The target was a SWIM-type domain-containing protein from the Asgard group.

Target sequence: MSLPSKEVKMLEKEELTQSDIEYFRSKYGKRFVRALRAVEEGRVLEFLFRPSETTKWIVQGKRRAYLVIPGVFCTCRSFYHSVVMEREVQMCYHLLAQAIAEARNQQKRVESTDAERRDMSAELRRTD

Starting nanobody binder, numbered sequentially along the chain: EVQLVESGGGLVQAGGSLRLSCVASGIISESNLLAWYRQPPGNERDWVATIVDDYTIYADSVKGRFTVSRDNAKNTLYLQMNSLEPEDTATYYCWDFNKDIWGQGTLVTVSS

Structure prediction before any mutation:
Amino acid sequence: MSLPSKEVKMLEKEELTQSDIEYFRSKYGKRFVRALRAVEEGRVLEFLFRPSETTKWIVQGKRRAYLVIPGVFCTCRSFYHSVVMEREVQMCYHLLAQAIAEARNQQKRVESTDAERRDMSAELRRTD
Amino acid sequence: EVQLVESGGGLVQAGGSLRLSCVASGIISESNLLAWYRQPPGNERDWVATIVDDYTIYADSVKGRFTVSRDNAKNTLYLQMNSLEPEDTATYYCWDFNKDIWGQGTLVTVSS
């Protein structure tokens, strides 16, 4: 999930230069293009649940909407180990879209309640 | 147990309009992320439109022709479909992301 501080600072600029775009396309490939499009189309949402002030991120995809957990370090940690054994560097475009949107403040913020959050979480955990 | 029931599908000529409804058996809050999907014959489900609060987003293929809305007092999600094309033929499903539940679907057939 986490982009390097350098990349976050690049994304925080009011406008991305062509060299910025070339940098990200070179590093992230087609996933950067898909992620930026998702952000521009308003498909990245940040839910704030009150009173806990817990947040959840959702990215609307073509087949469904996806929950994104910023700082899924197990995925990133497994990615470090898998890079040695696998040839592919993987940050799905949804994770990248969340990071881009957050850095550029382009997500749609939605206010909700902890009661609704708990109901959703409980049902998701009970996959019987 | 919360259920979603779609209705309003049918046969319509190209260029025509239909309004689909999705009635929930439970309360829908404005913060529920609700969506329409469609499954063309022999194909996978594709996203159509999403609504949360007063925020709506649409798939490119339906922008300007379809409008998603809701009436929380009636626990109902709507999809107004205008300028229908044969490619819009599909079974339309509503979906509640928060509860991860789907309706049974309503068939829309657009004839040329």

All structures and binding outcomes here were computed predictions, and none was measured in the laboratory.

## Design 1: position 57

The CDR2 mutation p.Ile57Val in the binder was predicted to leave binding about as it was. Isoleucine had rested against the target's Arg43 and Gln60, whereas valine, one carbon shorter, only grazed Glu41, Gly42 and Arg43. That extra reach apparently mattered little. The starting design remained the incumbent.

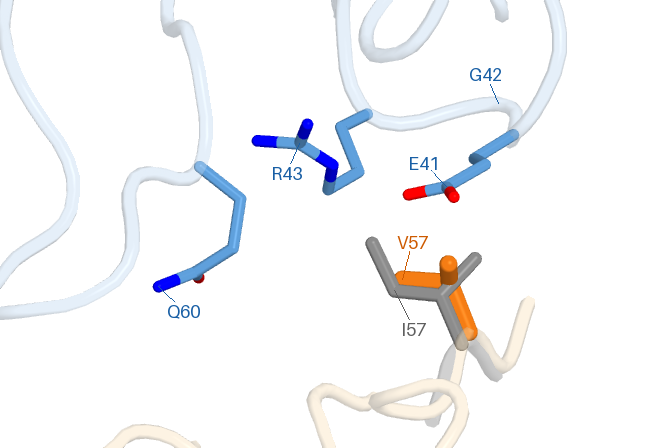
The p.Ile57Val site, with the old side chain gray, the new one orange, and target Glu41, Gly42, Arg43 and Gln60 blue. These views use one predicted model apiece and draw its polar contacts as dashes; the text goes by what most predictions agree on, which may be fewer bonds.

## Design 2: positions 31 and 55

Once p.Ser31Ile + p.Tyr55Gln was introduced, the binder was predicted to hold the target far more loosely. In CDR1, Ser31 had hydrogen-bonded to target Ser112 and Glu116. In CDR2, Tyr55 had bonded to the backbone of target Gly42 and lain against Leu45 and Lys108. The pair removed a hydroxyl and an aromatic ring together, and no reliable complex emerged, so neither mutation could be blamed alone. Both were dropped.

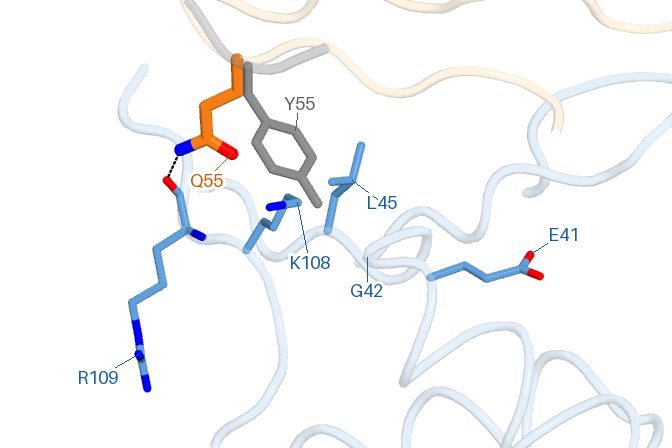
The p.Tyr55Gln site with target Glu41, Gly42, Leu45, Lys108 and Arg109.

## Design 3: position 55

Adding p.Tyr55Pro alone was expected to make binding far weaker, and the incumbent stayed. The binder's placement became uncertain. Proline has neither tyrosine's broad face nor a hydroxyl to offer target Gly42, and it constrains the backbone, so lost contacts or a distorted CDR2 could have been responsible.

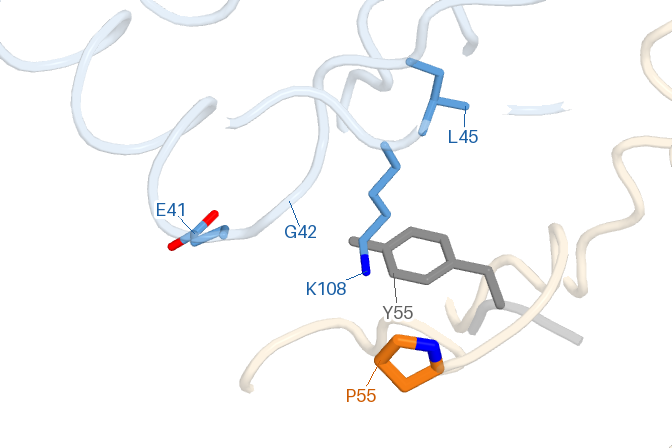
The p.Tyr55Pro site with target Glu41, Gly42, Leu45 and Lys108.

## Design 4: position 29

Compared with the incumbent, the binder carrying p.Ser29Arg showed a large loss of predicted affinity and was discarded. Ser29 in CDR1 had hydrogen-bonded to Glu116 on a target helix. Arginine might seem a natural partner for glutamate, but it merely leaned against it without forming a salt bridge. It was probably too long for this spot.

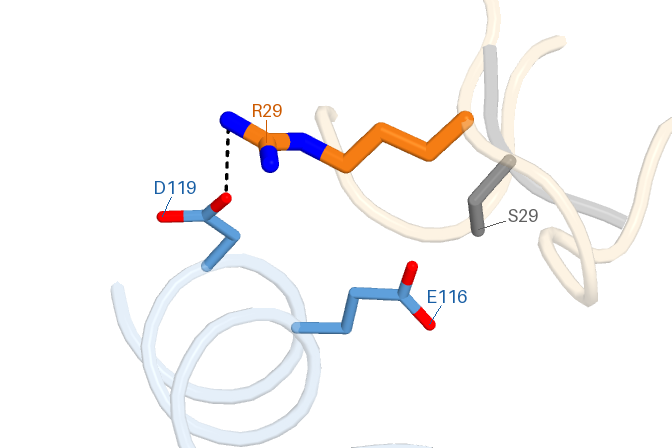
The p.Ser29Arg site with target Glu116 and Asp119.

## Design 5: position 52

For variant p.Val52Leu, predicted affinity was far lower than the incumbent's. Val52 in CDR2 had sat against Phe47 and Val110 on the target's strands. Leucine preserved the hydrophobic character, yet yielded no trustworthy binding geometry, suggesting that there was little room for a longer side chain. Valine was retained.

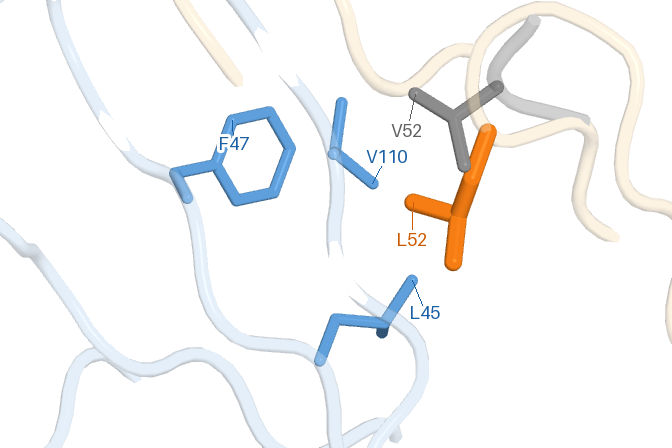
The p.Val52Leu variant laid onto the earlier design's pose, with target Leu45, Phe47 and Val110.

## Design 6: position 30

The mutation p.Glu30Ser rendered the binder more potent at binding in the prediction, and this design became the incumbent. Neither residue at this CDR1 position touched the target consistently. Elsewhere, binder Trp95 gained contact with target Arg64, while binder Leu33 lost target Phe47. These shifts did not clearly explain the gain, although removing a negative charge from a loop facing target Glu116 may have helped.

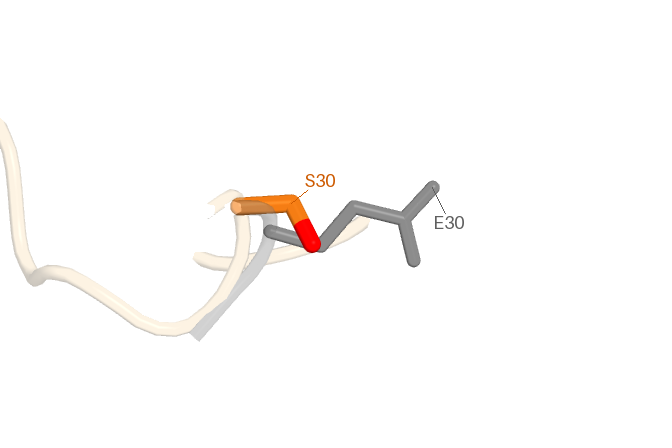
The p.Glu30Ser site, with no target residue close enough to draw.

## Design 7: position 97

The CDR3 mutation p.Phe97Leu in the binder greatly weakened predicted binding and was not kept. Phenylalanine had covered target Ile58 and Ala65; leucine still met Ile58 but exchanged Ala65 for Met120. Binder Leu33 recovered target Phe47, and binder Trp95 lost target Arg64. A flat ring seemed to suit this hydrophobic strand surface better than a branched chain.

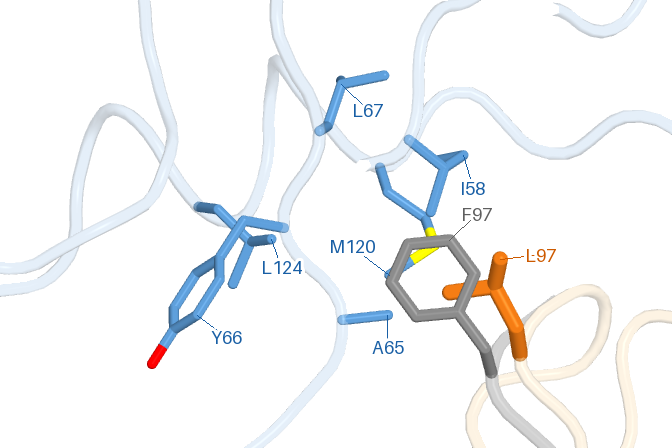
The p.Phe97Leu site with target Ile58, Ala65, Tyr66, Leu67, Met120 and Leu124.

## Design 8: position 34

With p.Leu34Ile in place, the binder was predicted to bind about as before, so the incumbent stood. Neither isomer at this CDR1 position engaged the target steadily, which fitted the neutral result. Binder Ile57 picked up target Gly42, while binder Tyr55 slipped off target Leu45.

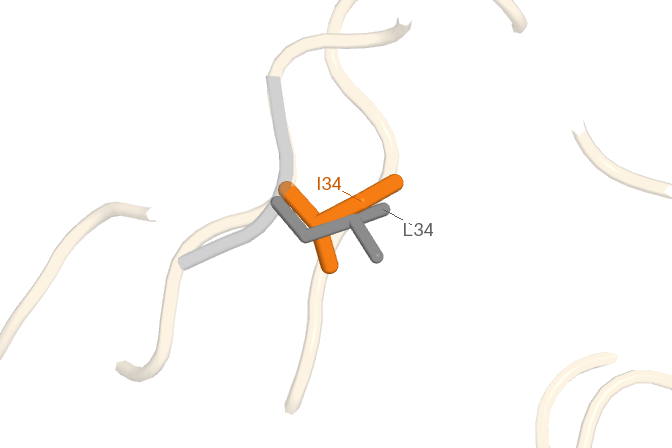
The p.Leu34Ile site, with no target residue near enough to show.

## Design 9: position 55

Adding p.Tyr55Arg was expected to make binding much weaker, and tyrosine was retained. Arginine kept contact with target Lys108 and hydrogen-bonded to the backbone of Arg109, but abandoned Gly42 and Leu45. Binder Ile57 also lost target Gln60, while binder Arg45 gained a backbone hydrogen bond to target Arg63. The new bonds apparently could not replace the ring's fit, and a positive charge beside target Lys108 may have added a cost.

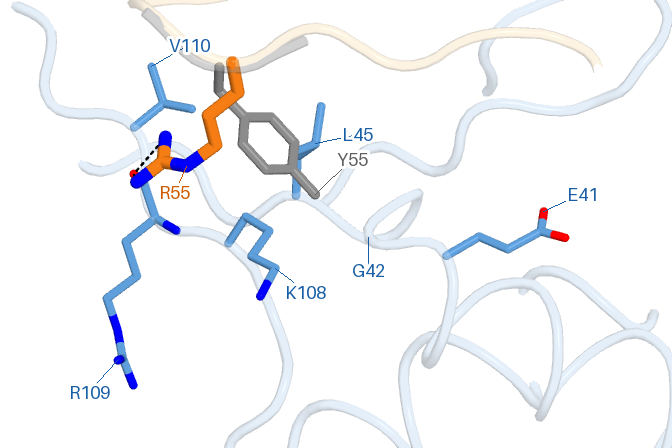
The p.Tyr55Arg site with target Glu41, Gly42, Leu45, Lys108, Arg109 and Val110.

## Design 10: position 95

Relative to the incumbent, the binder carrying p.Trp95Gln showed a gain in predicted affinity and took its place. The CDR3 tryptophan had touched target Arg64 and Ala65, whereas glutamine made no lasting contact. Binder Leu33 regained target Phe47, but binder Tyr55 lost target Leu45, and binder Asp100 lost its salt bridge to target Arg64. The contacts alone did not account for the improvement; perhaps removing the bulky ring let the binder settle better.

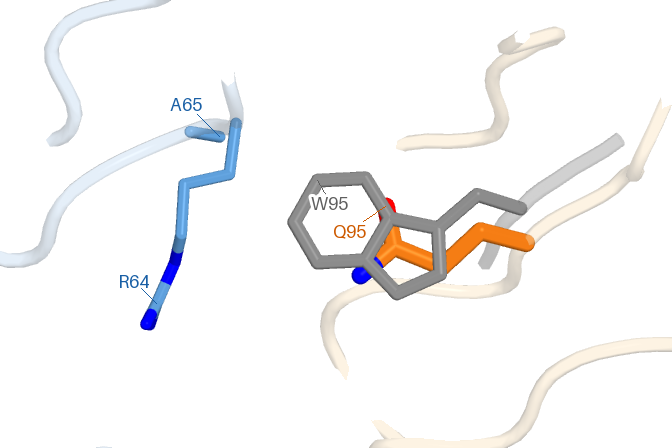
The p.Trp95Gln site with target Arg64 and Ala65.

## Design 11: position 50

Variant p.Thr50His had lower predicted affinity than the incumbent and was set aside. Thr50 in CDR2 had hydrogen-bonded to Gln60 on a target strand. Histidine kept such a bond and also pressed against Gln60. However, binder Leu33, Trp47 and Ile57 lost their packing with target Phe47, Lys62 and Gln60, respectively. The larger ring probably pushed the surrounding surfaces apart.

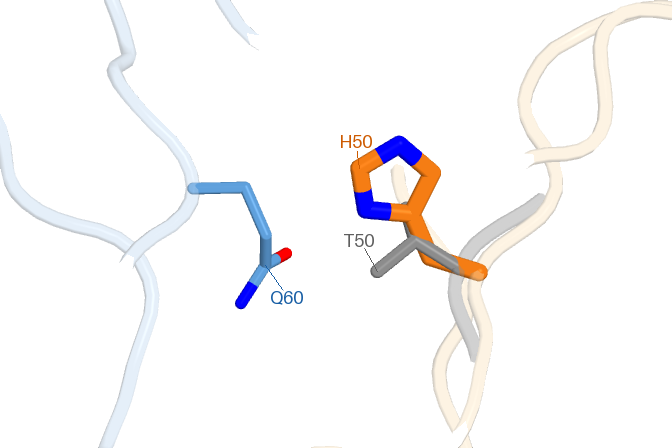
The p.Thr50His site with target Gln60.

## Design 12: position 50

The mutation p.Thr50Val left the binder far less potent in the prediction, and it was dropped. No dependable bound arrangement was found. Valine has nearly threonine's shape but replaces the hydroxyl with a methyl, so it could not hydrogen-bond to target Gln60. Taken with the histidine result, this suggested that the position needed both polarity and small size.

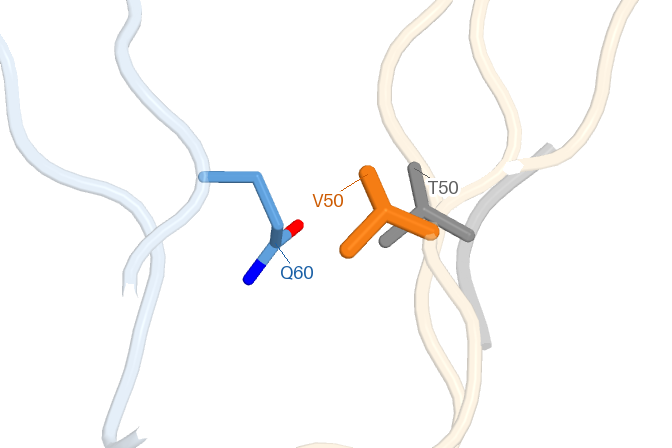
The p.Thr50Val variant laid onto the earlier design's pose, with target Gln60.

## Design 13: position 29

The CDR1 mutation p.Ser29Asn in the binder left predicted binding essentially unchanged and was not carried forward. In this incumbent, Ser29 touched target Glu116 without a hydrogen bond, and asparagine did the same. Since arginine had also touched Glu116 yet fared badly, compactness or neutrality seemed more important than the contact itself.

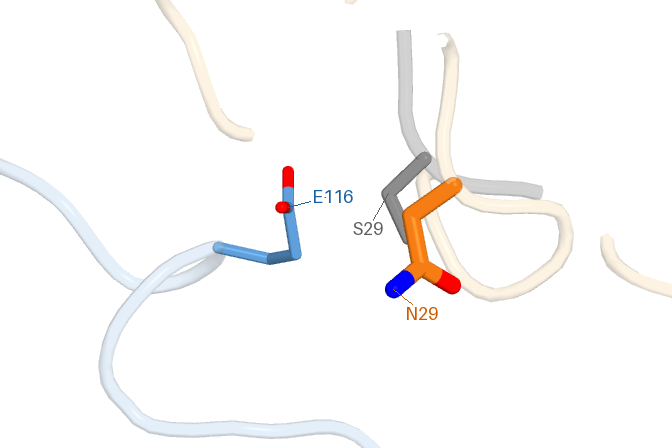
The p.Ser29Asn site with target Glu116.

## Design 14: positions 32 and 99

Once p.Asn32Glu + p.Lys99Val was introduced, the binder was predicted to bind far more loosely, and the pair was discarded. Asn32 in CDR1 had hydrogen-bonded to target Glu116, and Lys99 in CDR3 had formed a salt bridge with target Asp119. Neither replacement held a contact, and binder Ser31 lost its packing against target Ser112. Both mutations made the binder more negative near an acidic helix, a plausible cause, though their effects could not be separated.

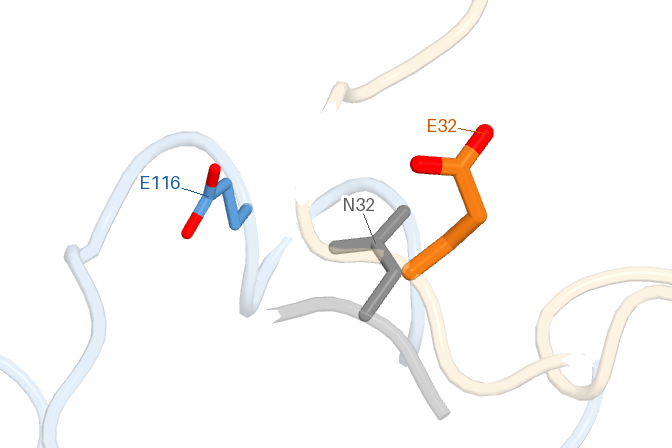
The p.Asn32Glu site with target Glu116.

## Design 15: position 52

Adding p.Val52Glu was expected to weaken binding sharply, so valine stayed. Glutamate still touched target Val110 but no longer Phe47. Like leucine, it is longer than valine, and it also brought a charge to a hydrophobic patch, where shedding its water would probably be costly.

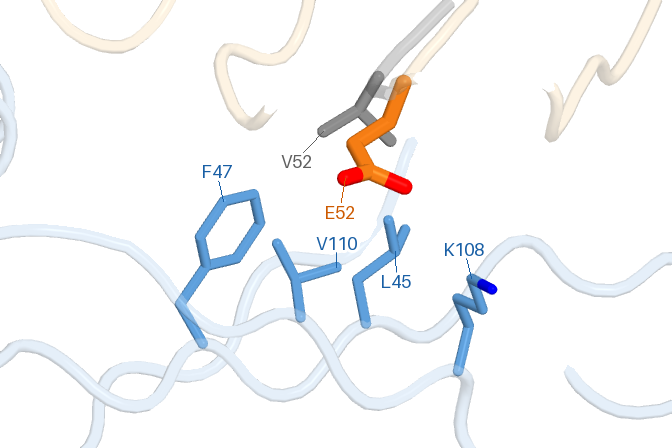
The p.Val52Glu site with target Leu45, Phe47, Lys108 and Val110.

## Design 16: position 55

Against the current incumbent, the binder carrying p.Tyr55Pro showed a large loss of predicted affinity and was dropped. This time the contacts could be read: proline only brushed target Lys108 and lost both the packing and the hydrogen bond at Gly42. Binder Ile57 also left target Gln60. Binder Ser29 traded packing for a hydrogen bond with target Glu116, and binder Asp100 regained its salt bridge to target Arg64, but these evidently did not make up for the tyrosine.

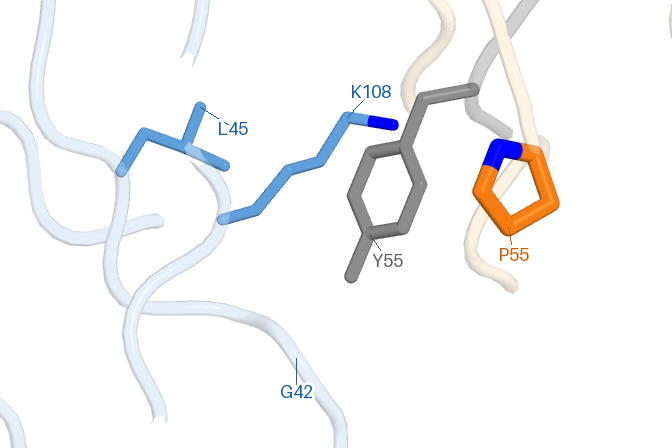
The p.Tyr55Pro site with target Gly42, Leu45 and Lys108.

## Design 17: positions 32 and 98

For variant p.Asn32Ser + p.Asn98Phe, predicted affinity was higher, and it became the incumbent. Asn98 in CDR3 had shared a backbone hydrogen bond with target Met120. Phenylalanine bonded instead to the backbone of Ser121 and set its ring against Phe47, Ile58 and Met120, a hydrophobic cluster well suited to it.

Binder position 32 lost its hydrogen bond to target Glu116, but binder Ser29 and Ser31 formed such bonds, and binder Tyr55 regained target Leu45. The new ring offered an appealing explanation, but neither mutation was tested alone.

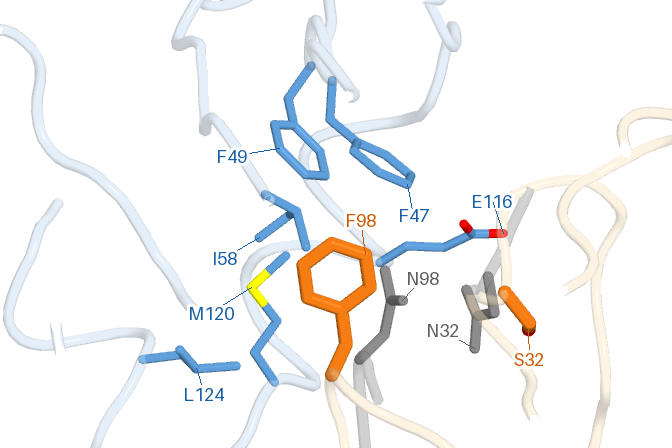
The p.Asn32Ser + p.Asn98Phe sites with target Phe47, Phe49, Ile58, Glu116, Met120 and Leu124.

## Design 18: positions 33 and 97

The pair p.Leu33Phe + p.Phe97Tyr made the binder neither clearly more nor less potent in the prediction, and it was not kept. In CDR1, Phe33 preserved leucine's contacts with target Leu45, Phe47 and Ile58 and added Ala65. In CDR3, Tyr97 still lay against target Ile58, Ala65 and Leu124, and added a hydrogen bond to the backbone of Leu67. Extra contacts thus brought no net benefit, though opposing effects could have cancelled.

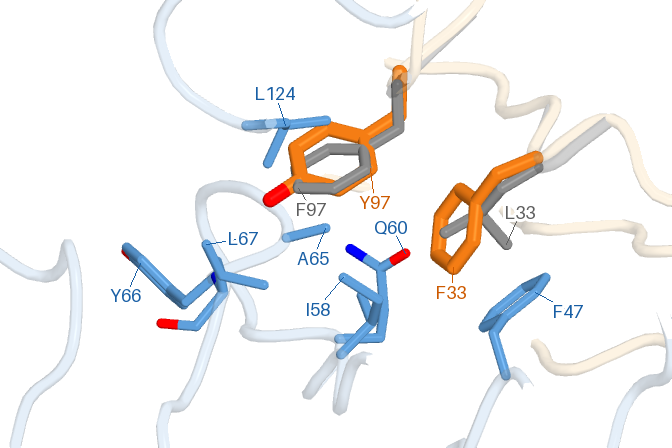
The p.Leu33Phe + p.Phe97Tyr sites with target Phe47, Ile58, Gln60, Ala65, Tyr66, Leu67 and Leu124.

## Design 19: position 52

The CDR2 mutation p.Val52Ala in the binder left predicted binding about the same, and the incumbent stood. Alanine kept target Val110 but lost Phe47, while binder Leu33 lost target Leu45. Because glutamate had also lost Phe47, its poor result more likely reflected length or charge than that missing contact.

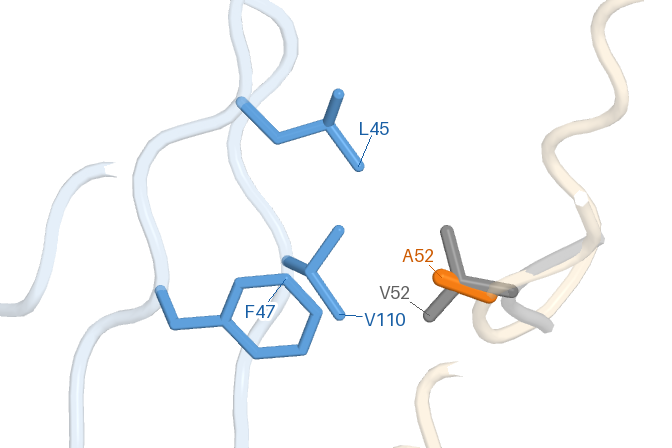
The p.Val52Ala site with target Leu45, Phe47 and Val110.

## The resulting binder

Design 17 was the best overall, carrying p.Glu30Ser + p.Asn32Ser + p.Trp95Gln + p.Asn98Phe. Its predicted binding was far better than that of the starting design, and its interface was modelled with confidence.

Final sequence: EVQLVESGGGLVQAGGSLRLSCVASGIISSSSLLAWYRQPPGNERDWVATIVDDYTIYADSVKGRFTVSRDNAKNTLYLQMNSLEPEDTATYYCQDFFKDIWGQGTLVTVSS

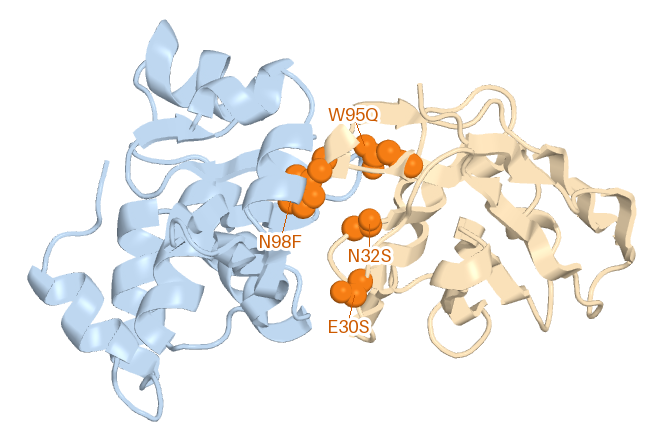
The whole final complex, with the target pale blue, the binder pale orange, and side chains that differ from the start as orange spheres.

## What the predictions favored

The predictions favored hydrophobic cover over the target's Leu45, Phe47, Ile58, Ala65, Met120 and Leu124, supplied by binder Leu33, an aromatic ring at 97 and, with credit shared with Ser32, Phe98. They favored tyrosine at binder position 55, beside target Gly42, Leu45 and Lys108, and a small nonpolar residue at 52, against target Val110.

Polar sites were best served by compact side chains: binder Thr50 for target Gln60, and serine or asparagine at binder position 29 for target Glu116, alongside binder Ser31. Serine at binder position 30 and glutamine at 95 were preferred without steadily touching the target. The binder's framework residues Tyr37, Glu44 and Trp47 held the target's Gln60 to Ala65 stretch, including a salt bridge from Glu44 to Arg63, but were never varied.

The predictions argued against long side chains at binder positions 29 and 52, added bulk or lost polarity at 50, losing the ring at 55 or 97 and, more tentatively, extra negative charge facing the target's Glu116 and Asp119.